# Side-chain swaps in a minibinder against a UTP6 homolog

The target is a U3 small nucleolar RNA-associated protein 6 (UTP6) homolog C-terminal domain-containing protein from Euteleostomi. The sequence used here may be a single domain of it.

Target sequence: MEMKEKYLDWSYRTGGYKKARKTFTSLHESRPFSKAFFTRMIEIEKEQELPKISNLRDYYERALREFGSTDNELWLSYIREELSPRGNPENCGKIHWRAMKSLEGQCVENFVSQYTLLQTGHI

The site is a mostly helical surface near the start of this sequence, where a methionine and aromatic side chains lie among lysines and arginines. A 67-residue minibinder faces it with two helices.

Starting binder: SIERRLRRRARILERQLIIFLDLAYIVENSPNASPRTTRSVNSTIEFLMEQWLQTQRRIRRVRRAAQ

Modelled complex:
């Protein structure tokens, strides 16, 4: 388990959302990262009564800087977030295009298949 | 090298942080844990994180100087 994810979780348990945000800001430039560091912060945001889409977009964009060349599921999760009631579906085409340009060739093929399923409501 | 020594220090701090973060979880879920023990564990986590962040800043400075 990555130390930064455990520390973020501890911050949330001991100081709530405010401390978690402060921790995320203090650690978000300290490489190396795990995917779990970012996905945990996304989960924390979504647990709030009024999650902010602008914060979620920031977490996704930072995660994709690190993992966007290989991680189909992060791209798909971002698209799914924009399809949610908080999001703006008009953003999905742009995210899709960026994923196709960013993903390595073999990852692109898998992403296209998964994106098609997402559009039909299967995932 | 200076960078290698700093990276070793960072790994030691990370291992210690993981130990204390795991201990914090145990203490939080223990009905017998005293407030003093909880405070001591949490204070240790804060101290270790401060040292880890300081070490990361030093590694970045050494890397920039080497480029």
């Amino acid at each position: 388990m990555e130390m930064k994810e455990k520390y973020l979780d501890w911050s949330y348990r001991t100081g709530g959302y405010k401390k978690a945000r402060k921790t995320f800001t203090s650690l978000h430039e300290s490489r190396p990262f795990s995917k779990a560091f970012f996905t945990r912060m996304i989960e924390i945001e979504k647990e709030q009564e009024l999650p902010k889409i602008s914060n979620l977009r920031d977490y996704y964009e930072r995660a994709l800087r690190e993992f966007g060349s290989t991680d189909n599921e992060l791209w798909l999760s971002y698209i799914r977030e924009e399809l949610s009631p908080r999001g703006n579906p008009e953003n999905c085409g742009k995210i899709h295009w960026r994923a196709m340009k960013s993903l390595e060739g073999q990852c692109v093929e898998n992403f296209v298949s998964q994106y098609t399923l997402l559009q039909t409501g299967h995932i | 090298s200076i960078e290698r020594r700093l990276r070793r220090r960072a790994r030691i701090l990370e291992r210690q942080l993981i130990i204390f973060l795991d201990l914090a979880y145990i203490v939080e879920n223990s009905p017998n844990a005293s407030p003093r023990t909880t405070r001591s564990v949490n204070s240790t986590i804060e101290f270790l994180m401060e040292q880890w962040l300081q070490t990361q800043r030093r590694i970045r400075r050494v890397r920039r100087a080497a480029q």

Binder helix 1 initially meets target M3, K6, Y7, W10 and R13. Helix 2 shares target M3, Y7 and W10, and also reaches K4, K19, L27 and S30.

All structures here are computed models of the complex, and all outcomes are predictions from them, not measurements. Each mutant is made from the best design so far, the incumbent, and compared with it.

## L17→Y

Binder L17, in helix 1, rests against target M3. Replacing it with tyrosine is predicted to diminish binding greatly, and the starting design stays the incumbent. The mutant cannot be placed on the target with confidence, so its contacts are unknown. A rigid ring with a polar tip may fit poorly where leucine meets the methionine.

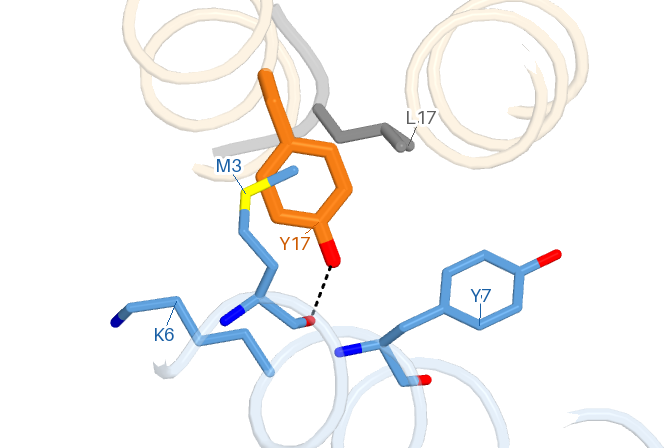
L17→Y beside target M3, K6 and Y7, with the old side chain gray, the new one orange and target residues blue. Throughout, dashed lines are the polar contacts of just the one model drawn; the discussion ignores those that don't recur across predictions.

## L21→W / I45→R

Binder L21 in helix 1 lies against target K6, Y7 and W10, while I45 in helix 2 meets the same two rings. With tryptophan and arginine in their places, the mutant ranks far worse and is dropped. No reliable bound arrangement emerges. Either extra bulk or a charge within this nonpolar cluster could be responsible.

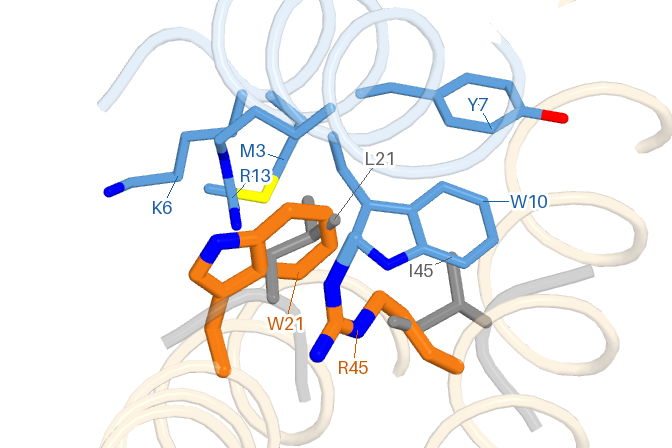
L21→W / I45→R with target M3, K6, Y7, W10 and R13.

## M49→I

In helix 2, binder M49 touches target M3 and Y7. The swap to isoleucine ranks about the same, so methionine stays. I49 keeps Y7 but leaves M3, and target Y7 loses both its packing with binder I45 and its hydrogen bond with binder E46. Those contacts may contribute little, or the shorter side chain may offer something in return.

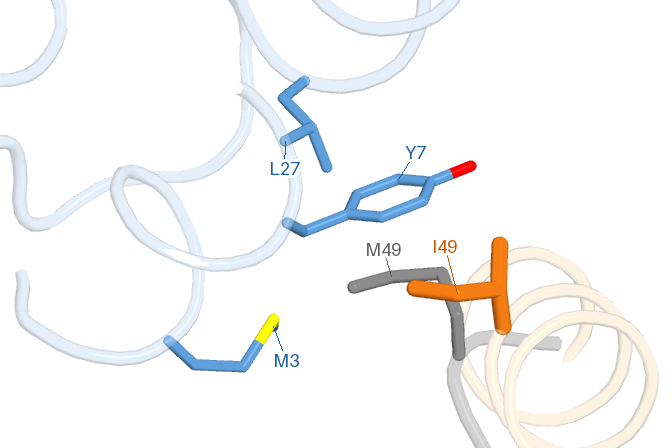
M49→I near target M3, Y7 and L27.

## L21→V

This swap shortens binder L21, the leucine contacting target K6, Y7 and W10. It is computed to be unfavorable and is not kept. Valine still meets K6 and W10 but no longer reaches Y7. The likely cost is looser packing against the aromatic patch, perhaps compounded by valine's lower preference for helices.

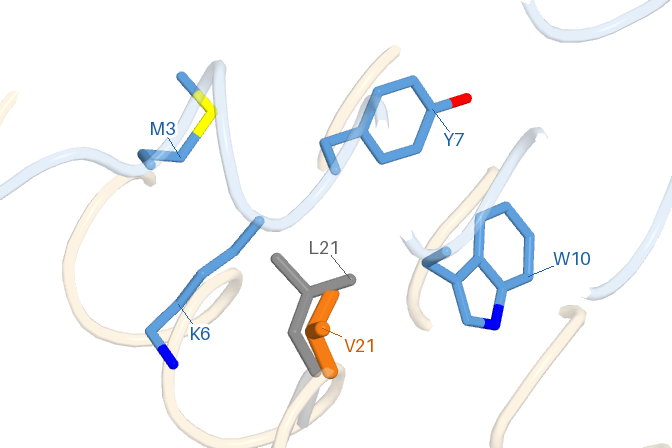
L21→V among target M3, K6, Y7 and W10.

## E14→T / I19→R

Both positions are in binder helix 1, where E14 leans on target M3 and I19 has no lasting contact with the target. Together the swaps are predicted to boost binding, and the mutant becomes the incumbent.

T14 still meets M3, R19 makes no stable target contact, and binder W52 loses its contact with target K4. These contacts do not explain the gain. Removing a charge beside the methionine could help, as could making a presumably exposed position polar, but neither swap is tested alone.

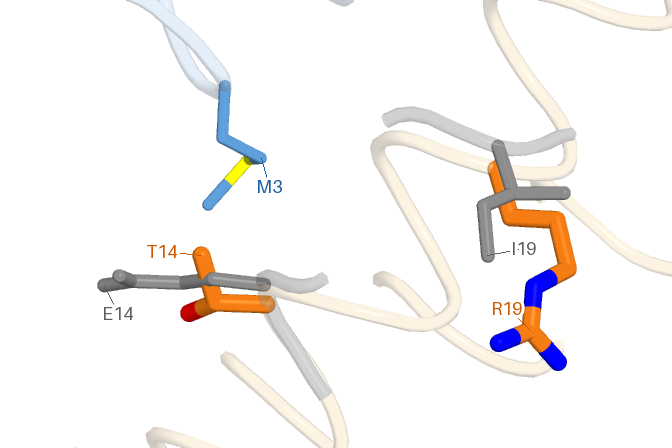
E14→T / I19→R with target M3.

## A24→I

Binder A24, in helix 1, only grazes target W10 and R13. Isoleucine here is predicted to be very harmful, so alanine is retained. The larger side chain still makes only glancing contact with those residues, which leaves the loss unexplained. One possibility is that its branched bulk disturbs neighboring side chains without adding useful packing.

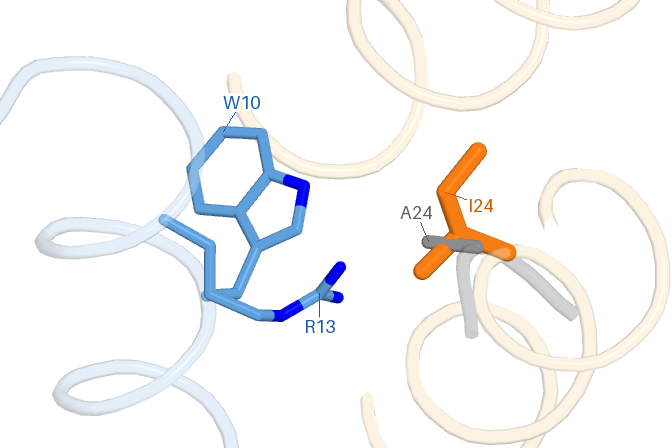
A24→I next to target W10 and R13.

## L21→V / D22→H

Valine again replaces binder L21, which contacts target K6, Y7 and W10, while histidine replaces binder D22, a salt-bridge partner of K6. The pair ranks far worse than the incumbent and is discarded. The model gives no trustworthy placement for it. Valine alone is already unfavorable in the starting design, and a mostly neutral histidine probably adds to the damage by removing the attraction to the lysine.

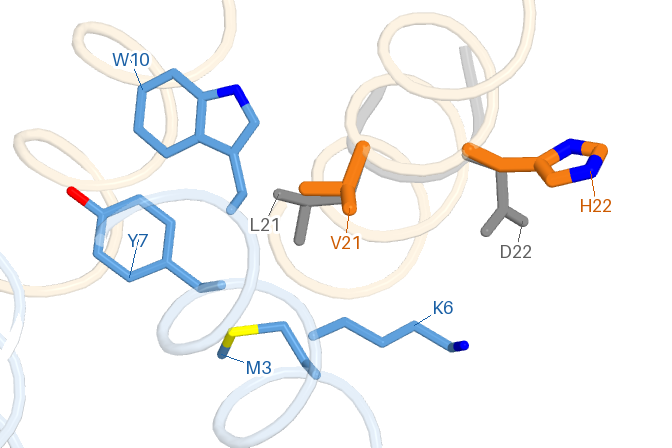
L21→V / D22→H with target M3, K6, Y7 and W10.

## L17→I / A24→L

In helix 1, binder L17 sits on target M3, and A24 brushes target W10 and R13. Changing them to isoleucine and leucine is computed to be strongly unfavorable, and the incumbent stands. The complex is too uncertain for contacts to be read. The result agrees with A24→I in suggesting little room at position 24, although the altered branching at 17 could also matter.

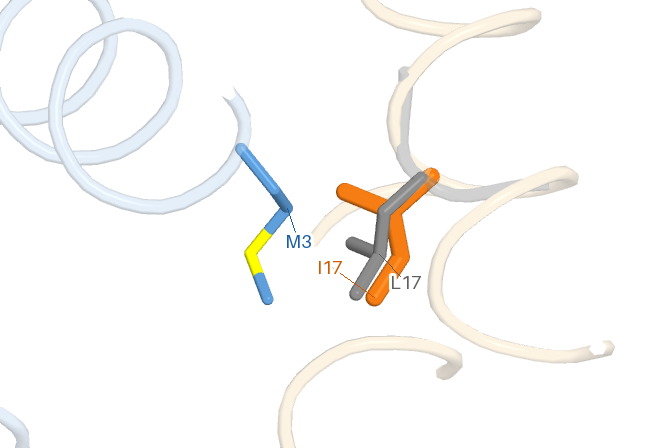
The L17→I swap of this pair, beside target M3.

## L21→A / Y25→L

Binder L21 spans target K6, Y7 and W10, while Y25, a helical turn along, lightly touches target R13. The combined swaps are predicted to diminish binding sharply, and neither is carried forward.

A21 holds only K6, having lost both aromatic partners, while L25 now settles against R13. Given the result for L21→V, lost cover over Y7 and W10 is the likeliest cause. The effect of L25 itself cannot be separated out.

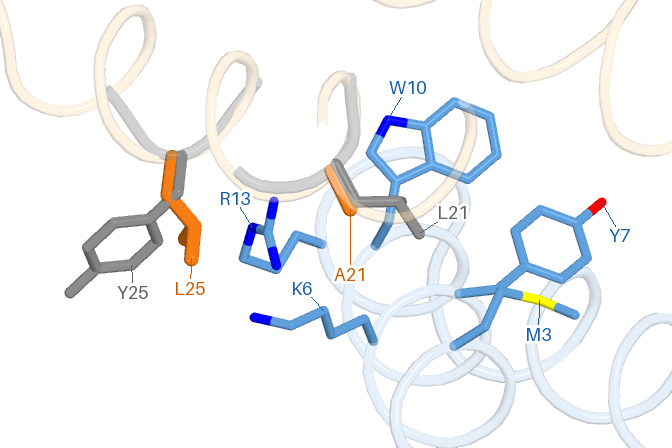
L21→A / Y25→L facing target M3, K6, Y7, W10 and R13.

## M49→A

Alanine replaces binder M49, the helix 2 residue lying against target M3 and Y7. This mutant ranks better and becomes the incumbent, carrying T14 and R19 with it.

A49 touches only Y7, but contacts appear farther along the helix. Binder W52 regains target K4, binder L53 meets target S26, and binder R60 forms a hydrogen bond with target S30. A small, helix-favoring residue plausibly lets helix 2 seat more closely, which the bulkier methionine and isoleucine may not allow.

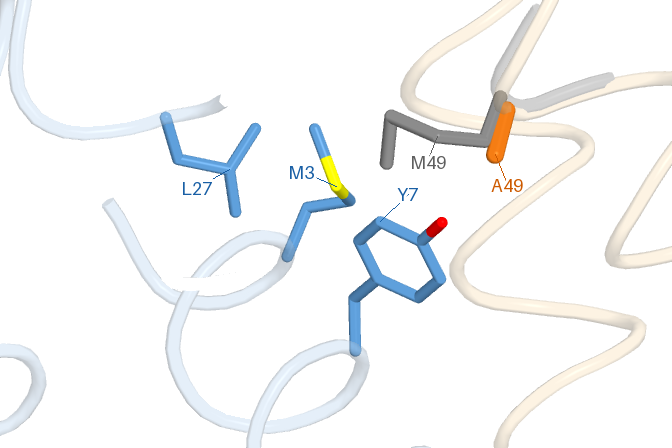
M49→A near target M3, Y7 and L27.

## Q54→E

Binder Q54 is a helix 2 residue without a regular partner on the target. Glutamate here is predicted to be harmless but no improvement, and the incumbent is unchanged. E54 finds no partner either. The site is rich in positive charge, but an acid that pairs with none of it seems to gain nothing.

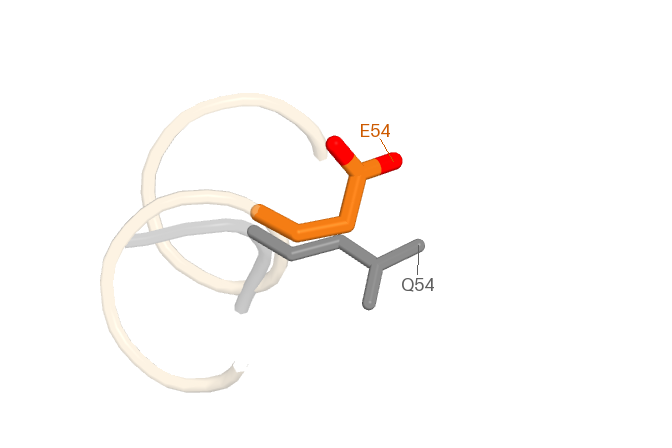
Q54→E, with no target residue near enough to show.

## A49→N

This swap puts an amide in place of the methyl group of binder A49, which rests on target Y7. It is predicted to be harmful, and alanine stays.

N49 keeps the packing and adds a hydrogen bond to Y7, while binder I18 picks up contact with target K6, so the contacts alone do not account for the loss. Asparagine is a poorer helix former than alanine, and stripping water from its amide may cost more than the new bond repays.

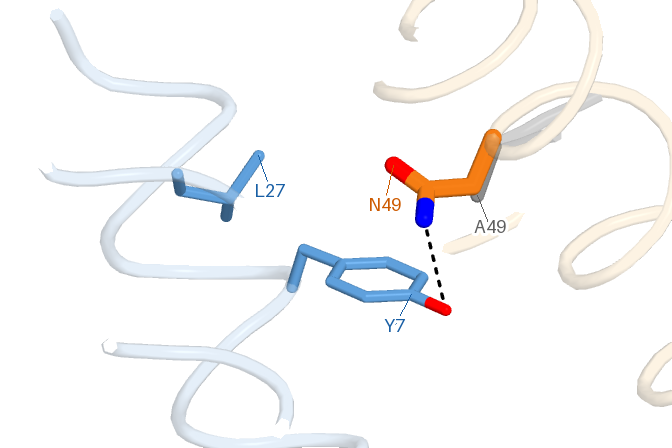
A49→N beside target Y7 and L27.

## L53→F

Binder L53, in helix 2, contacts target S26. With phenylalanine there, the design ranks level with the incumbent and does not replace it. The ring reaches target Y7 and L27 as well as S26, but neighboring binder W52 loses target S30. The gain and the loss may roughly cancel.

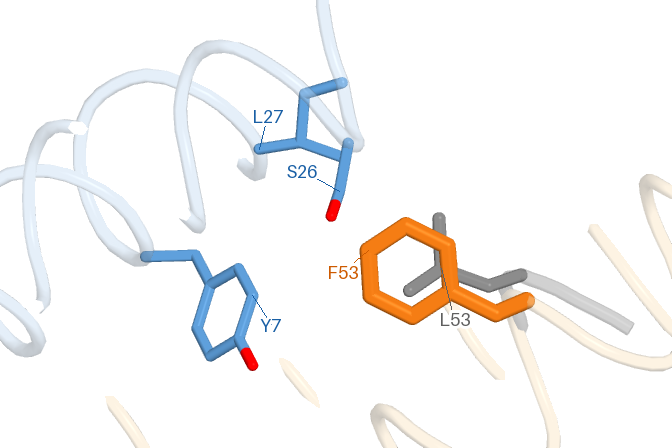
L53→F with target Y7, S26 and L27.

## I2→L / I12→F

Binder I2 and I12 lie early in helix 1, and neither engages the target consistently. The double swap is computed to be neutral and is not adopted. L2 and F12 also stay out of the interface, which probably explains why their shapes make so little difference.

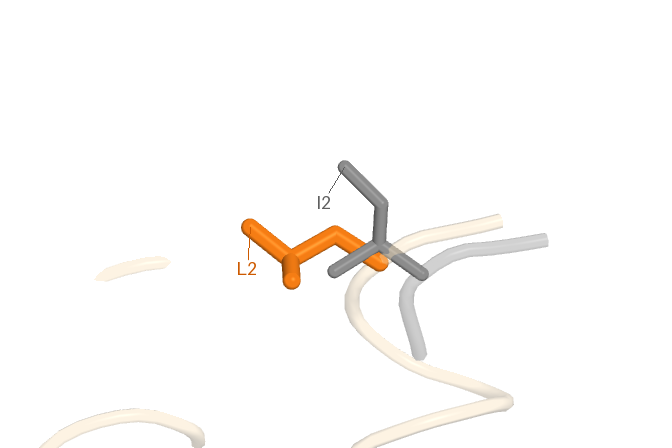
The I2→L swap of this pair, with no target residue in range.

## I12→F

Here phenylalanine alone replaces binder I12, which has no persistent target contact. Predicted binding is essentially unchanged, and isoleucine remains. F12 again finds nothing to hold. This argues against the previous result hiding two large, opposing effects.

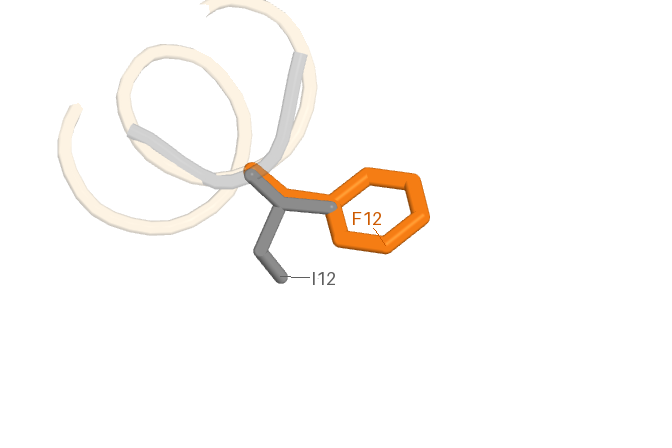
I12→F, too far from the target for any of its residues to appear.

## T38→I

Binder T38 sits in helix 2, ahead of the residues that engage the target. The isoleucine mutant ranks about the same, leaving the incumbent in place. Like threonine, I38 forms no sustained target contact, so its added nonpolar surface apparently goes unused.

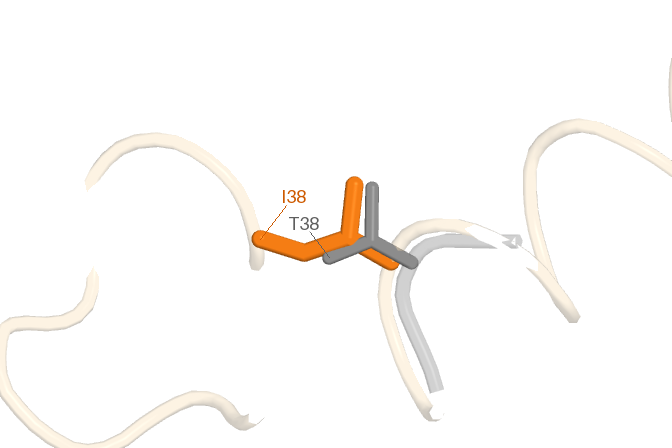
T38→I, with no target residue close enough to draw.

## T38→I / L53→F

This mutant combines swaps at binder T38, which is outside the interface, and L53, which touches target S26. The combination is predicted to be neither helpful nor harmful and is set aside.

I38 remains unengaged, and F53 again meets target Y7, S26 and L27. Target S30 loses both its packing with binder W52 and its hydrogen bond with binder R60. As with L53→F alone, the design seems to trade contacts without a net benefit.

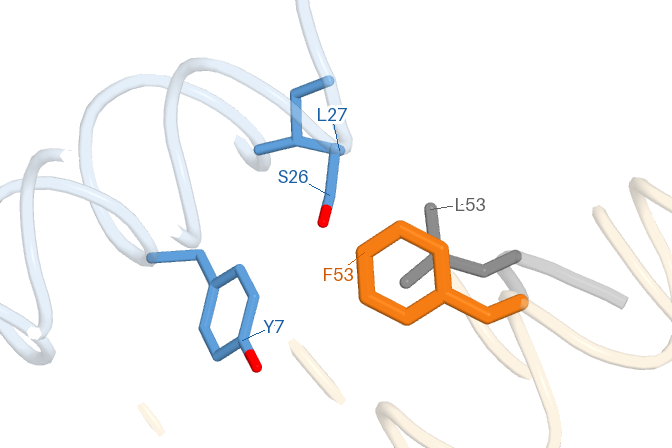
The L53→F swap of this pair, with target Y7, S26 and L27.

## R61→A

Binder R61 follows R60 in helix 2 but, unlike its neighbor, has no stable target partner. Trimming it to alanine is predicted to be harmless, with no gain, so the incumbent holds. A61 does not engage the target either, suggesting that the interface needs neither the length nor the charge of this arginine.

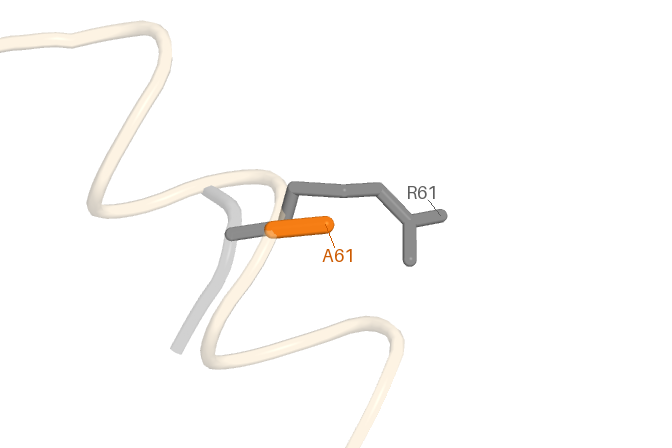
R61→A, with no target residue nearby to display.

## E14→T / I19→R / M49→A

The best design overall carries these three swaps. It ranks far better than the starting binder, and its interface is predicted with confidence.

Final binder: SIERRLRRRARILTRQLIRFLDLAYIVENSPNASPRTTRSVNSTIEFLAEQWLQTQRRIRRVRRAAQ

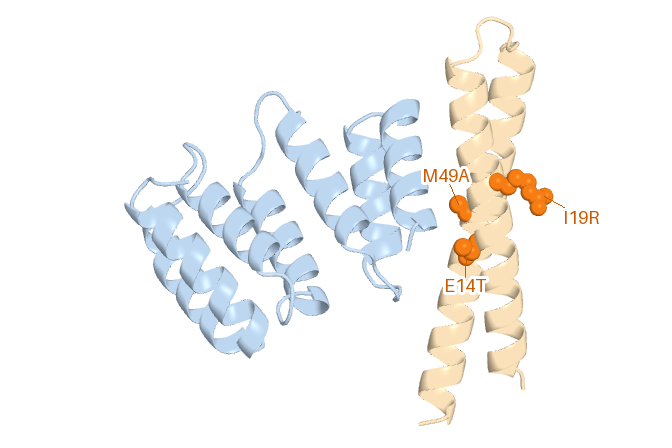
The whole final complex, with the target pale blue, the binder pale orange and the side chains that differ from the start as orange spheres.

## What this target wants from a binder

The predictions favor closely fitted nonpolar side chains over target M3, Y7 and W10. Binder L21 has the clearest support: leucine reaches target K6, Y7 and W10 together, and every mutant that changes it ranks worse. Binder I45 shares the two rings, while T14, L17 and I18 gather around target M3. Binder W52 extends this surface across target M3, K4, L27 and S30.

Around that core, the favored design pairs acids with the target's basic residues: binder D22 with K6, E28 with R13 and E46 with K19. Binder N42 and R60 add hydrogen bonds to target W10 and S30, respectively. None of these polar residues is changed on its own, so their individual worth is uncertain.

Alanine is favored at binder positions 24 and 49, and at 49 it appears to let L53 and R60 reach the target. T14 and R19 are favored as a pair.

The predictions argue against shortening L21, enlarging A24, or placing tyrosine at 17 or asparagine at 49, and against combining tryptophan at 21 with arginine at 45. The swaps tried at 2, 12, 38, 53, 54 and 61 make little difference. An added contact is no guarantee of better predicted binding here, and the seating of the whole helix seems to matter more.